The target is the heme-binding domain of probable cytochrome b5 2 from Schizosaccharomyces pombe.

Target sequence: EKTITVEEVLKHNTRDDLYIVVKDKVYDISKFLDAHPGGEEVLVDLAGRDASGPFEDVGHSEDAQELLEKFYIGNLL

Starting antibody Fv: VH: EVQLQQSGAELARPGASVKLSCKASGYTFTKTNIQWVKQRPGQGLEWIGAINPGSGGARYIQNFKGKATLTADKSSSTAYMQLSSLASEDSAVYYCARAIIKLLYVIVDYWGQGTSVTVSS VL: DIVMTQSPASLSMAIGEKVTIRCITSTDIGFVLNWYQQKPGEPPKLLISEATKLQPGVPSRFSSSGYGTDFVFTIENMLSEDVADYYCLQDFLLPLTFGGGTKLEIK

The predicted pose of the binder on its target:
């Protein structure tokens, strides 16, 4: 089980290298951005931040959390 | 209360262009995407592309690159699709549809009534 | 592109019978699959989103299940008003893709 610091997460903040945080878990969505049906701009502004605030479904739904596991890389320290 | 009102039927000749409109009401236009879908008579549904009215970013399926151009006007809450170099295979009903944006996906939830385009010589 | 294989292409059912429509995806899409009903002359109407979530106003005889690549749409106790074309859609990855459709008729 890998742990990742906030400082490390914040280094991954570009279209080609993007991490986001949800409920203290870290996700690498870099390879997904070009295929995001809502547009990549939806995710770029969330770099290094907790996505639960802007997207209520993420904090509320087990189904949304299961989908996120596809991109899971570690836990926030 | 959500409505997508599409422009009226178009009759065009081969080689012409048409510009279809899709006026949104009952929700915040810039916070969702607008999808465009083609349906030929008696056929299934074919996704053309989508536009984010907030950013102006548009995406197209390969077959419609160079054929369709998507734009949006925030002030009138209206999305547009221009179809160029019309041919008989472009005769179809064209739908616009709203998509709710989620973190990792969208939900296409409301559809306009469709605009019929007929290309004849 | 994600290929959506929808079956059957057409189906004739008697009133009161159970309708089953299947949608198989070429790639794991999690739960990101919607089902639409389209009656003649009308636009598609969203019945079920996110694989299992029934939309407001849609009768409880409609349901769907599945995750990943294999999805099943069910109408319990078919009614005459259910005669329509049905489509699955994946809205997880660009380009968005629809199943080929199922034409549902009364036997």
């Amino acid at each position: 089980e890998k742990t990742i610091t906030v400082e490390e997460v914040l280094k991954h903040n570009t279209r080609d290298d993007l991490y986001i945080v949800v409920k203290d878990k870290v996700y690498d969505i870099s390879k997904f951005l070009d295929a995001h049906p809502g547009g990549e701009e939806v995710l770029v502004d969330l770099a290094g931040r907790d996505a639960s605030g802007p997207f209520e479904d993420v904090g509320h739904s087990e189904d949304a959390q299961e989908l996120l596991e596809k991109f899971y890389i570690g836990n926030l320290l | 209360e959500v409505q997508l009102q599409q422009s009226g039927a178009e009759l065009a000749r081969p080689g012409a262009s048409v510009k279809l409109s899709c006026k949104a009401s009952g929700y915040t236009f810039t916070k969702t995407n607008i999808q465009w879908v083609k349906q030929r008579p008696g056929q299934g549904l074919e996704w053309i592309g989508a536009i984010n009215p907030g950013s102006g970013g548009a995406r197209y399926i390969q077959n419609f690159k160079g054929k369709a151009t998507l734009t949006a006007d925030k002030s009138s809450s209206t999305a547009y699709m221009q179809l160029s170099s019309l041919a008989s295979e472009d005769s179809a009903v064209y739908y616009c549809a709203r998509a709710i944006i989620k973190l990792l996906y969208v939900i296409v939830d409301y559809w306009g009534q469709g605009t019929s385009v007929t290309v004849s010589s | 592109d994600i290929v959506m294989t929808q079956s059957p292409a057409s189906l004739s059912m008697a009133i009161g019978e159970k309708v089953t429509i299947r949608c198989i995806t070429s790639t794991d899409i999690g739960f990101v699959l919607n089902w639409y009903q389209q009656k003649p002359g009308e636009p598609p109407k969203l019945l079920i989103s996110e694989a299992t979530k029934l939309q407001p106003g849609v009768p409880s005889r409609f349901s769907s299940s599945g995750y990943g690549t294999d999805f099943v749409f069910t109408i319990e106790n078919m009614l005459s008003e259910d005669v329509a074309d049905y489509y699955c859609l994946q809205d997880f990855l660009l380009p968005l893709t629809f199943g080929g459709g199922t034409k549902l008729e009364i036997k």

All structures and binding outcomes here are computed predictions, with nothing measured at the bench.

Step 1 pairs HC Lys102Tyr with LC Leu93Val (HC and LC are the antibody's heavy and light chains, each numbered sequentially; unprefixed residues are the target's). The lysine only brushes His36, Val42, Phe55 and Asp57, while the leucine rests on Phe32 and Ala35. The predicted effect is stronger binding, so both mutations stay. The tyrosine lies against Val58 and His60, and its backbone hydrogen-bonds to His36; the valine keeps Ala35. An aromatic ring plausibly suits this partly nonpolar patch, though either mutation could be responsible.

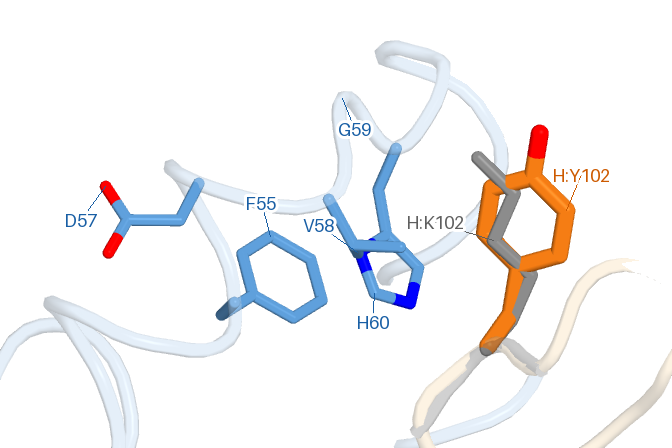
HC Lys102Tyr near Phe55, Val58 and His60, with the old side chain gray, the new one orange and target residues blue. The close-ups each come from a single predicted structure, whose polar contacts are dashed; the discussion ignores those that don't recur across predictions.

Step 2 tries HC Gly57Lys and HC Ile107Thr, where neither original residue has a lasting target contact. Predicted affinity comes out about even with the best design so far, and neither is kept. The lysine only grazes Glu40 and Glu41, and the threonine finds no partner.

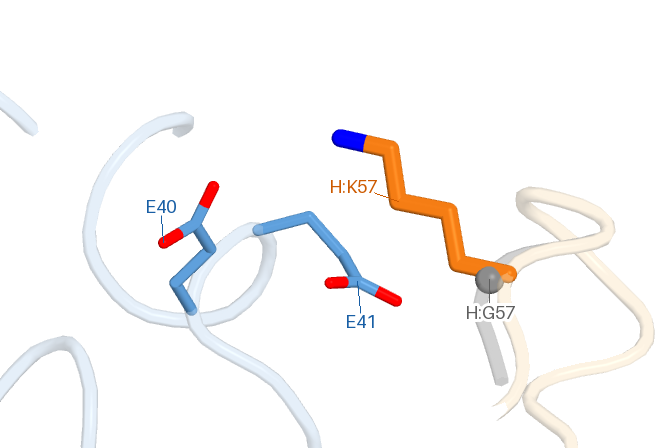
HC Gly57Lys beside Glu40 and Glu41.

Step 3 combines HC Leu103His and LC Ile29Arg. The leucine nestles among Ile20, Leu43 and Phe55; the isoleucine skims Leu67. With these, the binder likely ranks far below the best design so far. Histidine keeps Leu43 and Phe55 but loses Ile20 and a backbone hydrogen bond to His60, while arginine stays peripheral. A polar ring probably fits this greasy pocket poorly.

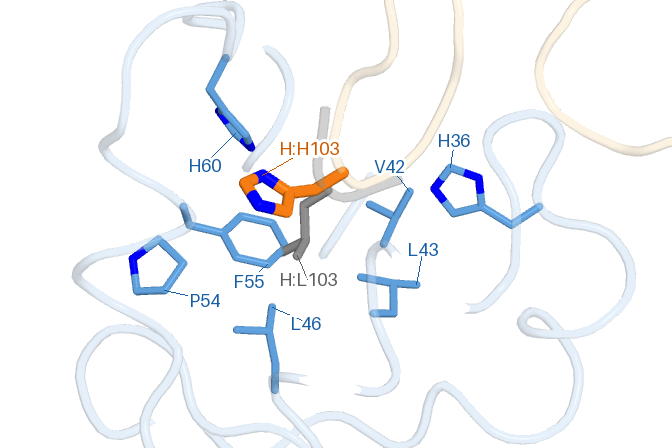
HC Leu103His among Leu43, Pro54, Phe55 and His60.

Step 4 makes HC Asn33Gln and LC Asp91Leu. The asparagine hydrogen-bonds to the backbones of Pro37 and Gly38, and the aspartate hardly reaches Pro37. This variant is expected only to match the best design so far, so it is dropped. Glutamine keeps the Pro37 bond and HC Asn52 picks up Gly38, perhaps compensating.

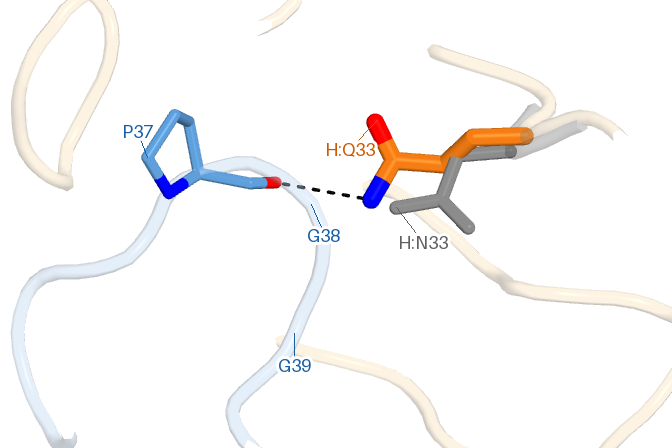
HC Asn33Gln by Pro37, Gly38 and Gly39.

Step 5 retries HC Gly57Lys, now with LC Gly30Ala. The HC glycine has no stable contact, and the LC glycine brushes Leu67. The short version: likely better binding, and both carry forward. The lysine settles against Glu41, which also gains a salt bridge from HC Arg59. Positive charge should suit this acidic patch, but the same lysine brought no gain in step 2. Alanine adds no contact, though it may steady its loop.

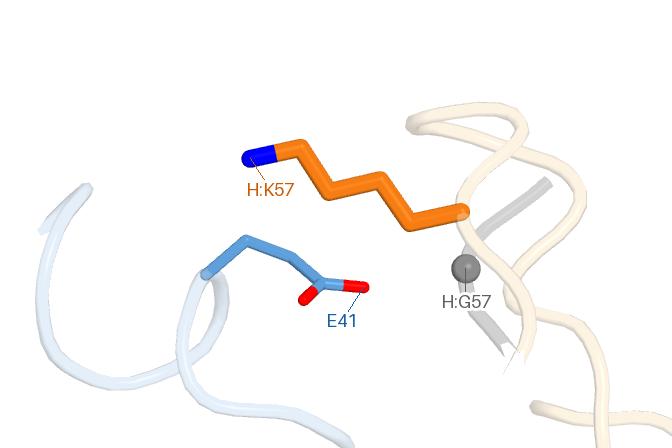
HC Gly57Lys next to Glu41.

Step 6 tests HC Ile101Val with LC Asp91Leu. The isoleucine leans on Val42, and the aspartate grazes Pro37. Under this pair, predicted affinity moves sharply downward. Valine still reaches Val42 and adds Gly38, but HC Ser55 and HC Lys57 stop packing against Glu41. Since the LC mutation was tolerated in step 4, suspicion falls on valine, although the backgrounds differ.

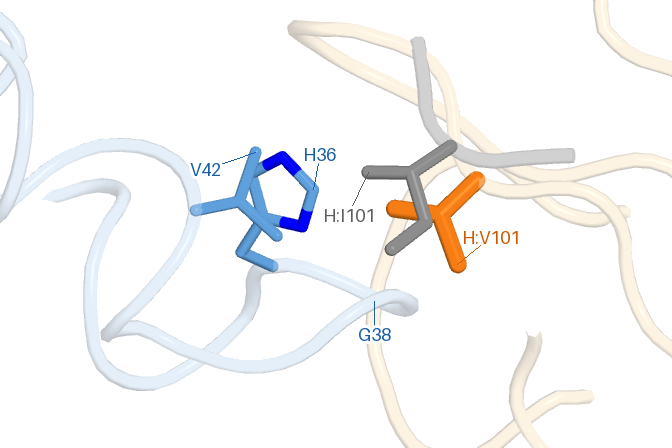
HC Ile101Val with His36, Gly38 and Val42.

Step 7 brings HC Asn33Asp and HC Ser55His. The asparagine hydrogen-bonds to the Gly38 backbone, and the serine to Glu41. What the pair does to modelled binding is strengthen it, so both are adopted. Histidine spans Glu41 and Asp45, hydrogen-bonding to the latter. The new aspartate makes little contact, while HC Arg59 trades its salt bridge for bonds to the Pro37 and Gly38 backbones. Histidine's longer reach or that rearrangement could explain the gain.

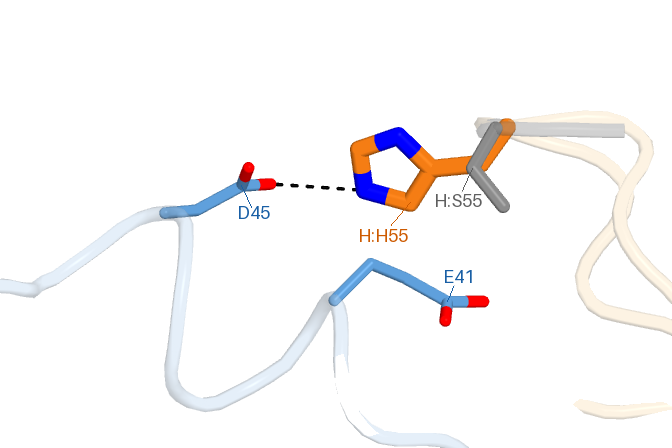
HC Ser55His alongside Glu41 and Asp45.

Step 8 applies two reversions, HC Tyr102Lys and LC Ala30Gly. The tyrosine covers Val58 and His60; the alanine skims Leu67. Computed affinity comes out far behind the best design so far. Lysine reaches both of the ring's packing partners, but the backbone bond to His36 goes, as does the bond from HC His55 to Asp45. Two more flexible residues may hold the interface less firmly.

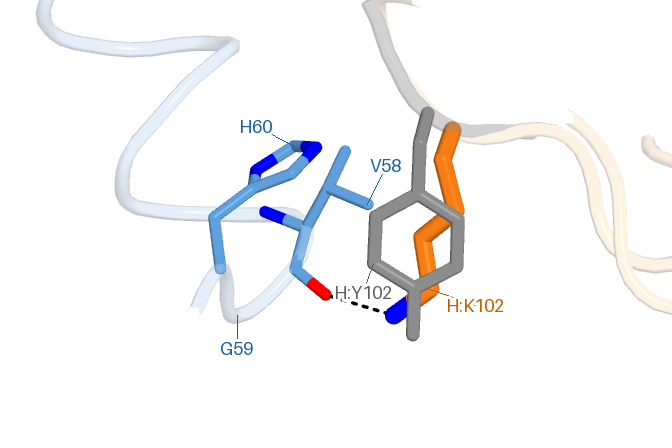
HC Tyr102Lys near Val58, Gly59 and His60.

Step 9 introduces HC Tyr105Asn and LC Leu94Arg. The tyrosine touches Ala64, and the leucine lies along Ala35, His36 and Pro37. This binder likely ranks well below the best design so far. Asparagine contacts Leu67 instead, while arginine gains Asp34 but leaves His36 and Pro37. Losing nonpolar cover on that loop may be the cost.

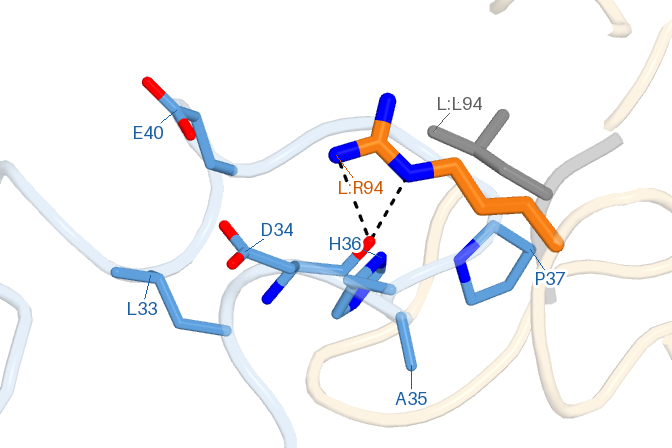
LC Leu94Arg beside Asp34, Ala35, His36 and Pro37.

Step 10 uses LC Asp91Asn and LC Leu94Lys, changing the aspartate at the edge of Pro37 and that same leucine. The best design so far is predicted to remain much the better binder. Both new residues keep their predecessors' contacts, but HC Arg59 loses its Pro37 bond and HC Ile101 loses Val42. As in step 9, a positive charge here may be unwelcome.

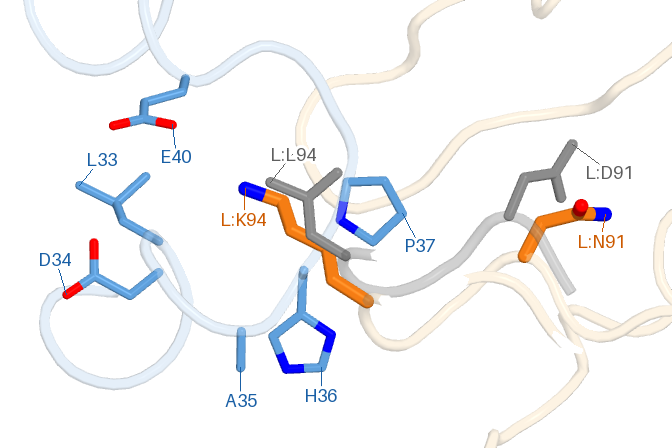
LC Leu94Lys and LC Asp91Asn around Ala35, His36 and Pro37.

Step 11 joins HC Tyr102Ile to HC Leu104Met. The tyrosine sits on Val58 and His60, and the leucine among Phe32, Leu67, Leu68 and Phe71. In short, likely much worse binding. Those packing partners remain, but backbone bonds from HC position 102 to His36 and from HC Leu103 to His60 vanish. Side-chain shape seems to matter beyond simple hydrophobicity.

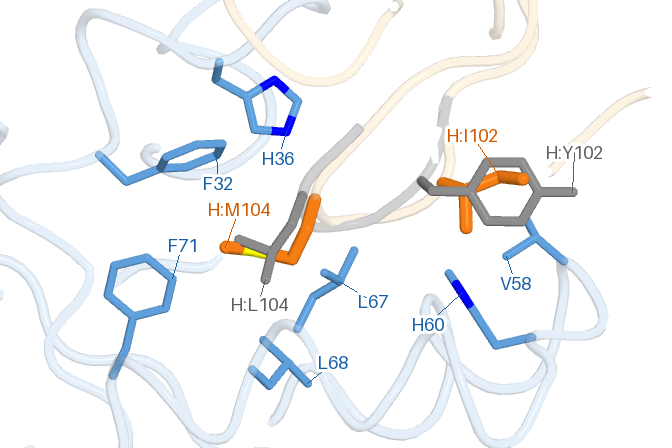
HC Leu104Met and HC Tyr102Ile with Phe32, Val58, His60, Leu67 and Phe71.

Step 12 makes HC Leu104Asp and LC Phe92Tyr, at two residues that share Phe32 and Leu67. Expected affinity drops steeply. Aspartate retains only Leu67, and tyrosine gives up Phe32 while hydrogen-bonding to Lys70. Putting a carboxylate into a hydrophobic cluster is probably the larger penalty.

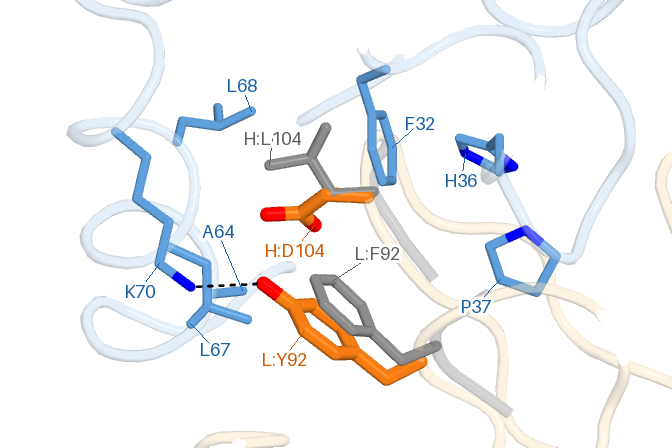
HC Leu104Asp and LC Phe92Tyr near Phe32, Leu67, Leu68 and Lys70.

Step 13 tries HC Leu103Met and LC Phe31Met. The leucine now contacts Ile20, Leu43, Phe55, His60 and Leu68; the phenylalanine lies over Asp63, Ala64 and Leu67. The predicted effect is weaker binding. The HC methionine gains Val22 but stops packing against Leu43 and His60, and the LC methionine keeps the ring's partners. Staying nonpolar may be why this costs less than step 3.

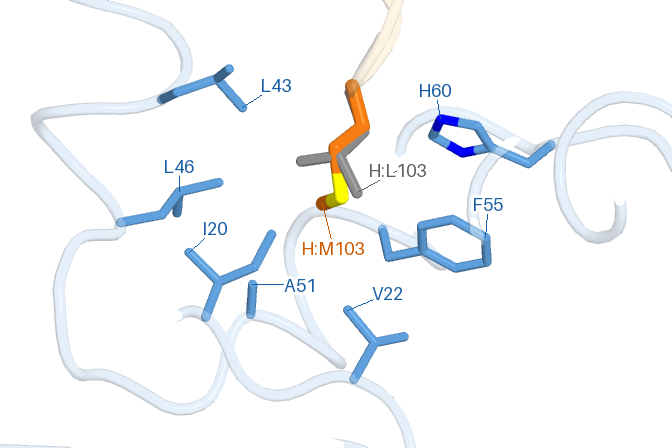
HC Leu103Met among Ile20, Val22, Leu43 and Phe55.

Step 14 reverses step 1 through HC Tyr102Lys and LC Val93Leu. The tyrosine meets Val58 and His60, and the valine now meets Phe32 and Ala35. Modelled affinity comes out behind the best design so far. Lysine keeps the tyrosine's contacts and even adds bonds to the Val58 and Gly59 backbones, while leucine loses Ala35. Extra hydrogen bonds apparently cannot replace the fit of the tyrosine and valine.

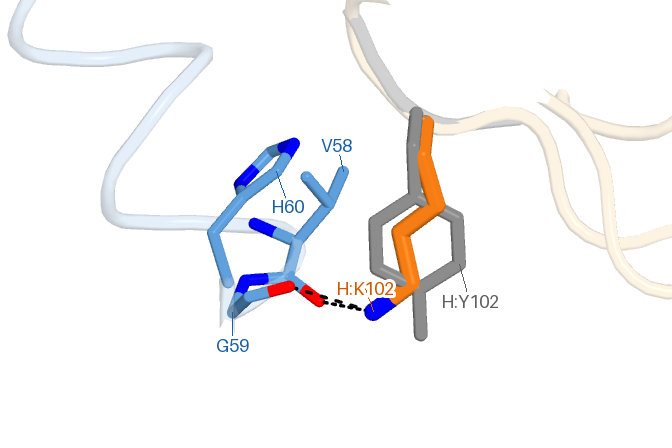
HC Tyr102Lys shown with Val58, Gly59 and His60.

Step 15 combines LC Val93Glu and LC Leu96Val. The valine touches Phe32 and Ala35, and the leucine Pro37. With these, the binder likely falls far below the best design so far. Glutamate loses Phe32 and the shorter valine scarcely reaches Pro37, which suggests lost nonpolar packing as the cause.

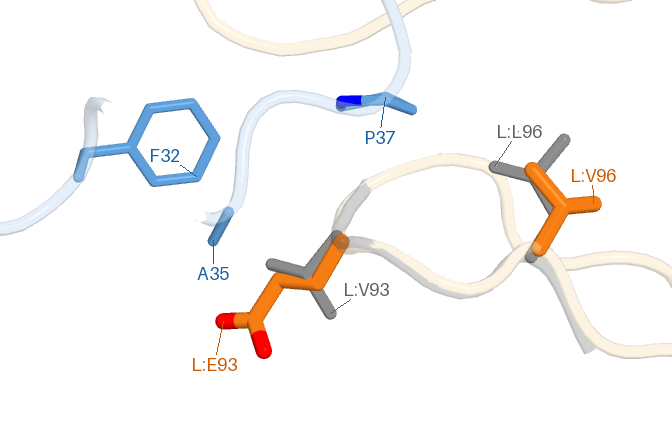
LC Val93Glu and LC Leu96Val by Phe32, Ala35 and Pro37.

Step 16 pairs HC Tyr105Gly with LC Asp91Lys. The tyrosine rests on Ala64, and the aspartate brushes Pro37. The best design so far is expected to bind far better than this variant. The complex cannot be modelled reliably, so contacts offer no explanation.

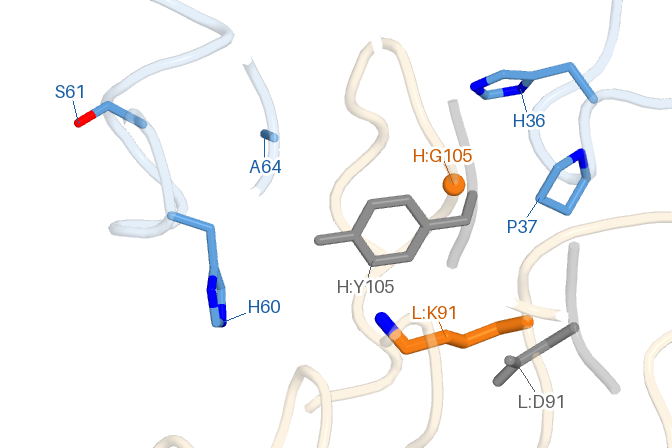
HC Tyr105Gly and LC Asp91Lys with Pro37, His60 and Ala64.

The overall best is the step 7 design, with a confidently modelled interface and far better predicted binding than the start. It carries HC Asn33Asp, HC Ser55His, HC Gly57Lys, HC Lys102Tyr, LC Gly30Ala and LC Leu93Val.

Final sequence: VH: EVQLQQSGAELARPGASVKLSCKASGYTFTKTDIQWVKQRPGQGLEWIGAINPGHGKARYIQNFKGKATLTADKSSSTAYMQLSSLASEDSAVYYCARAIIYLLYVIVDYWGQGTSVTVSS VL: DIVMTQSPASLSMAIGEKVTIRCITSTDIAFVLNWYQQKPGEPPKLLISEATKLQPGVPSRFSSSGYGTDFVFTIENMLSEDVADYYCLQDFVLPLTFGGGTKLEIK

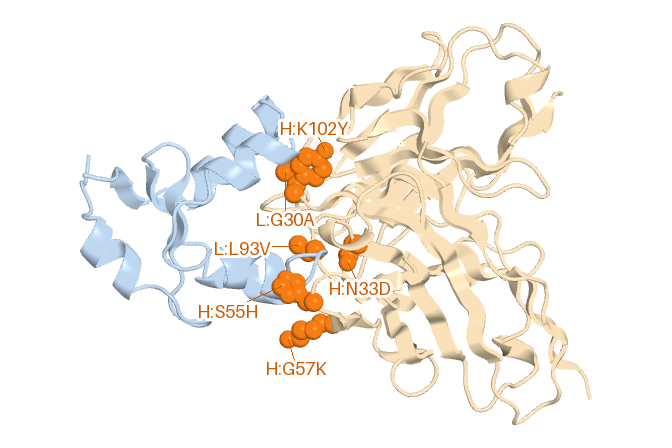
The final complex, with the target pale blue, the binder pale orange and side chains that differ from the start as orange spheres.

Because mutations came in pairs, single-position preferences are inferences. The predictions favor a hydrophobic center: HC Leu103 against Ile20, Leu43 and Phe55, and HC Leu104 against Phe32, Leu67, Leu68 and Phe71, flanked by HC Ile101 on Val42 and aromatic HC Tyr102 over Val58 and His60. They also favor nonpolar cover on Phe32, Ala35 and Pro37 from LC Phe92, LC Val93, LC Leu94 and LC Leu96. Polar and basic side chains fit at the rim, with HC His55 and HC Lys57 at the acidic Glu41 and Asp45 patch and HC Arg59 bonding to the Pro37 and Gly38 backbones. They disfavor polar or charged groups at the hydrophobic positions, shortening HC Ile101 or LC Leu96, and even methionine in place of the central leucines.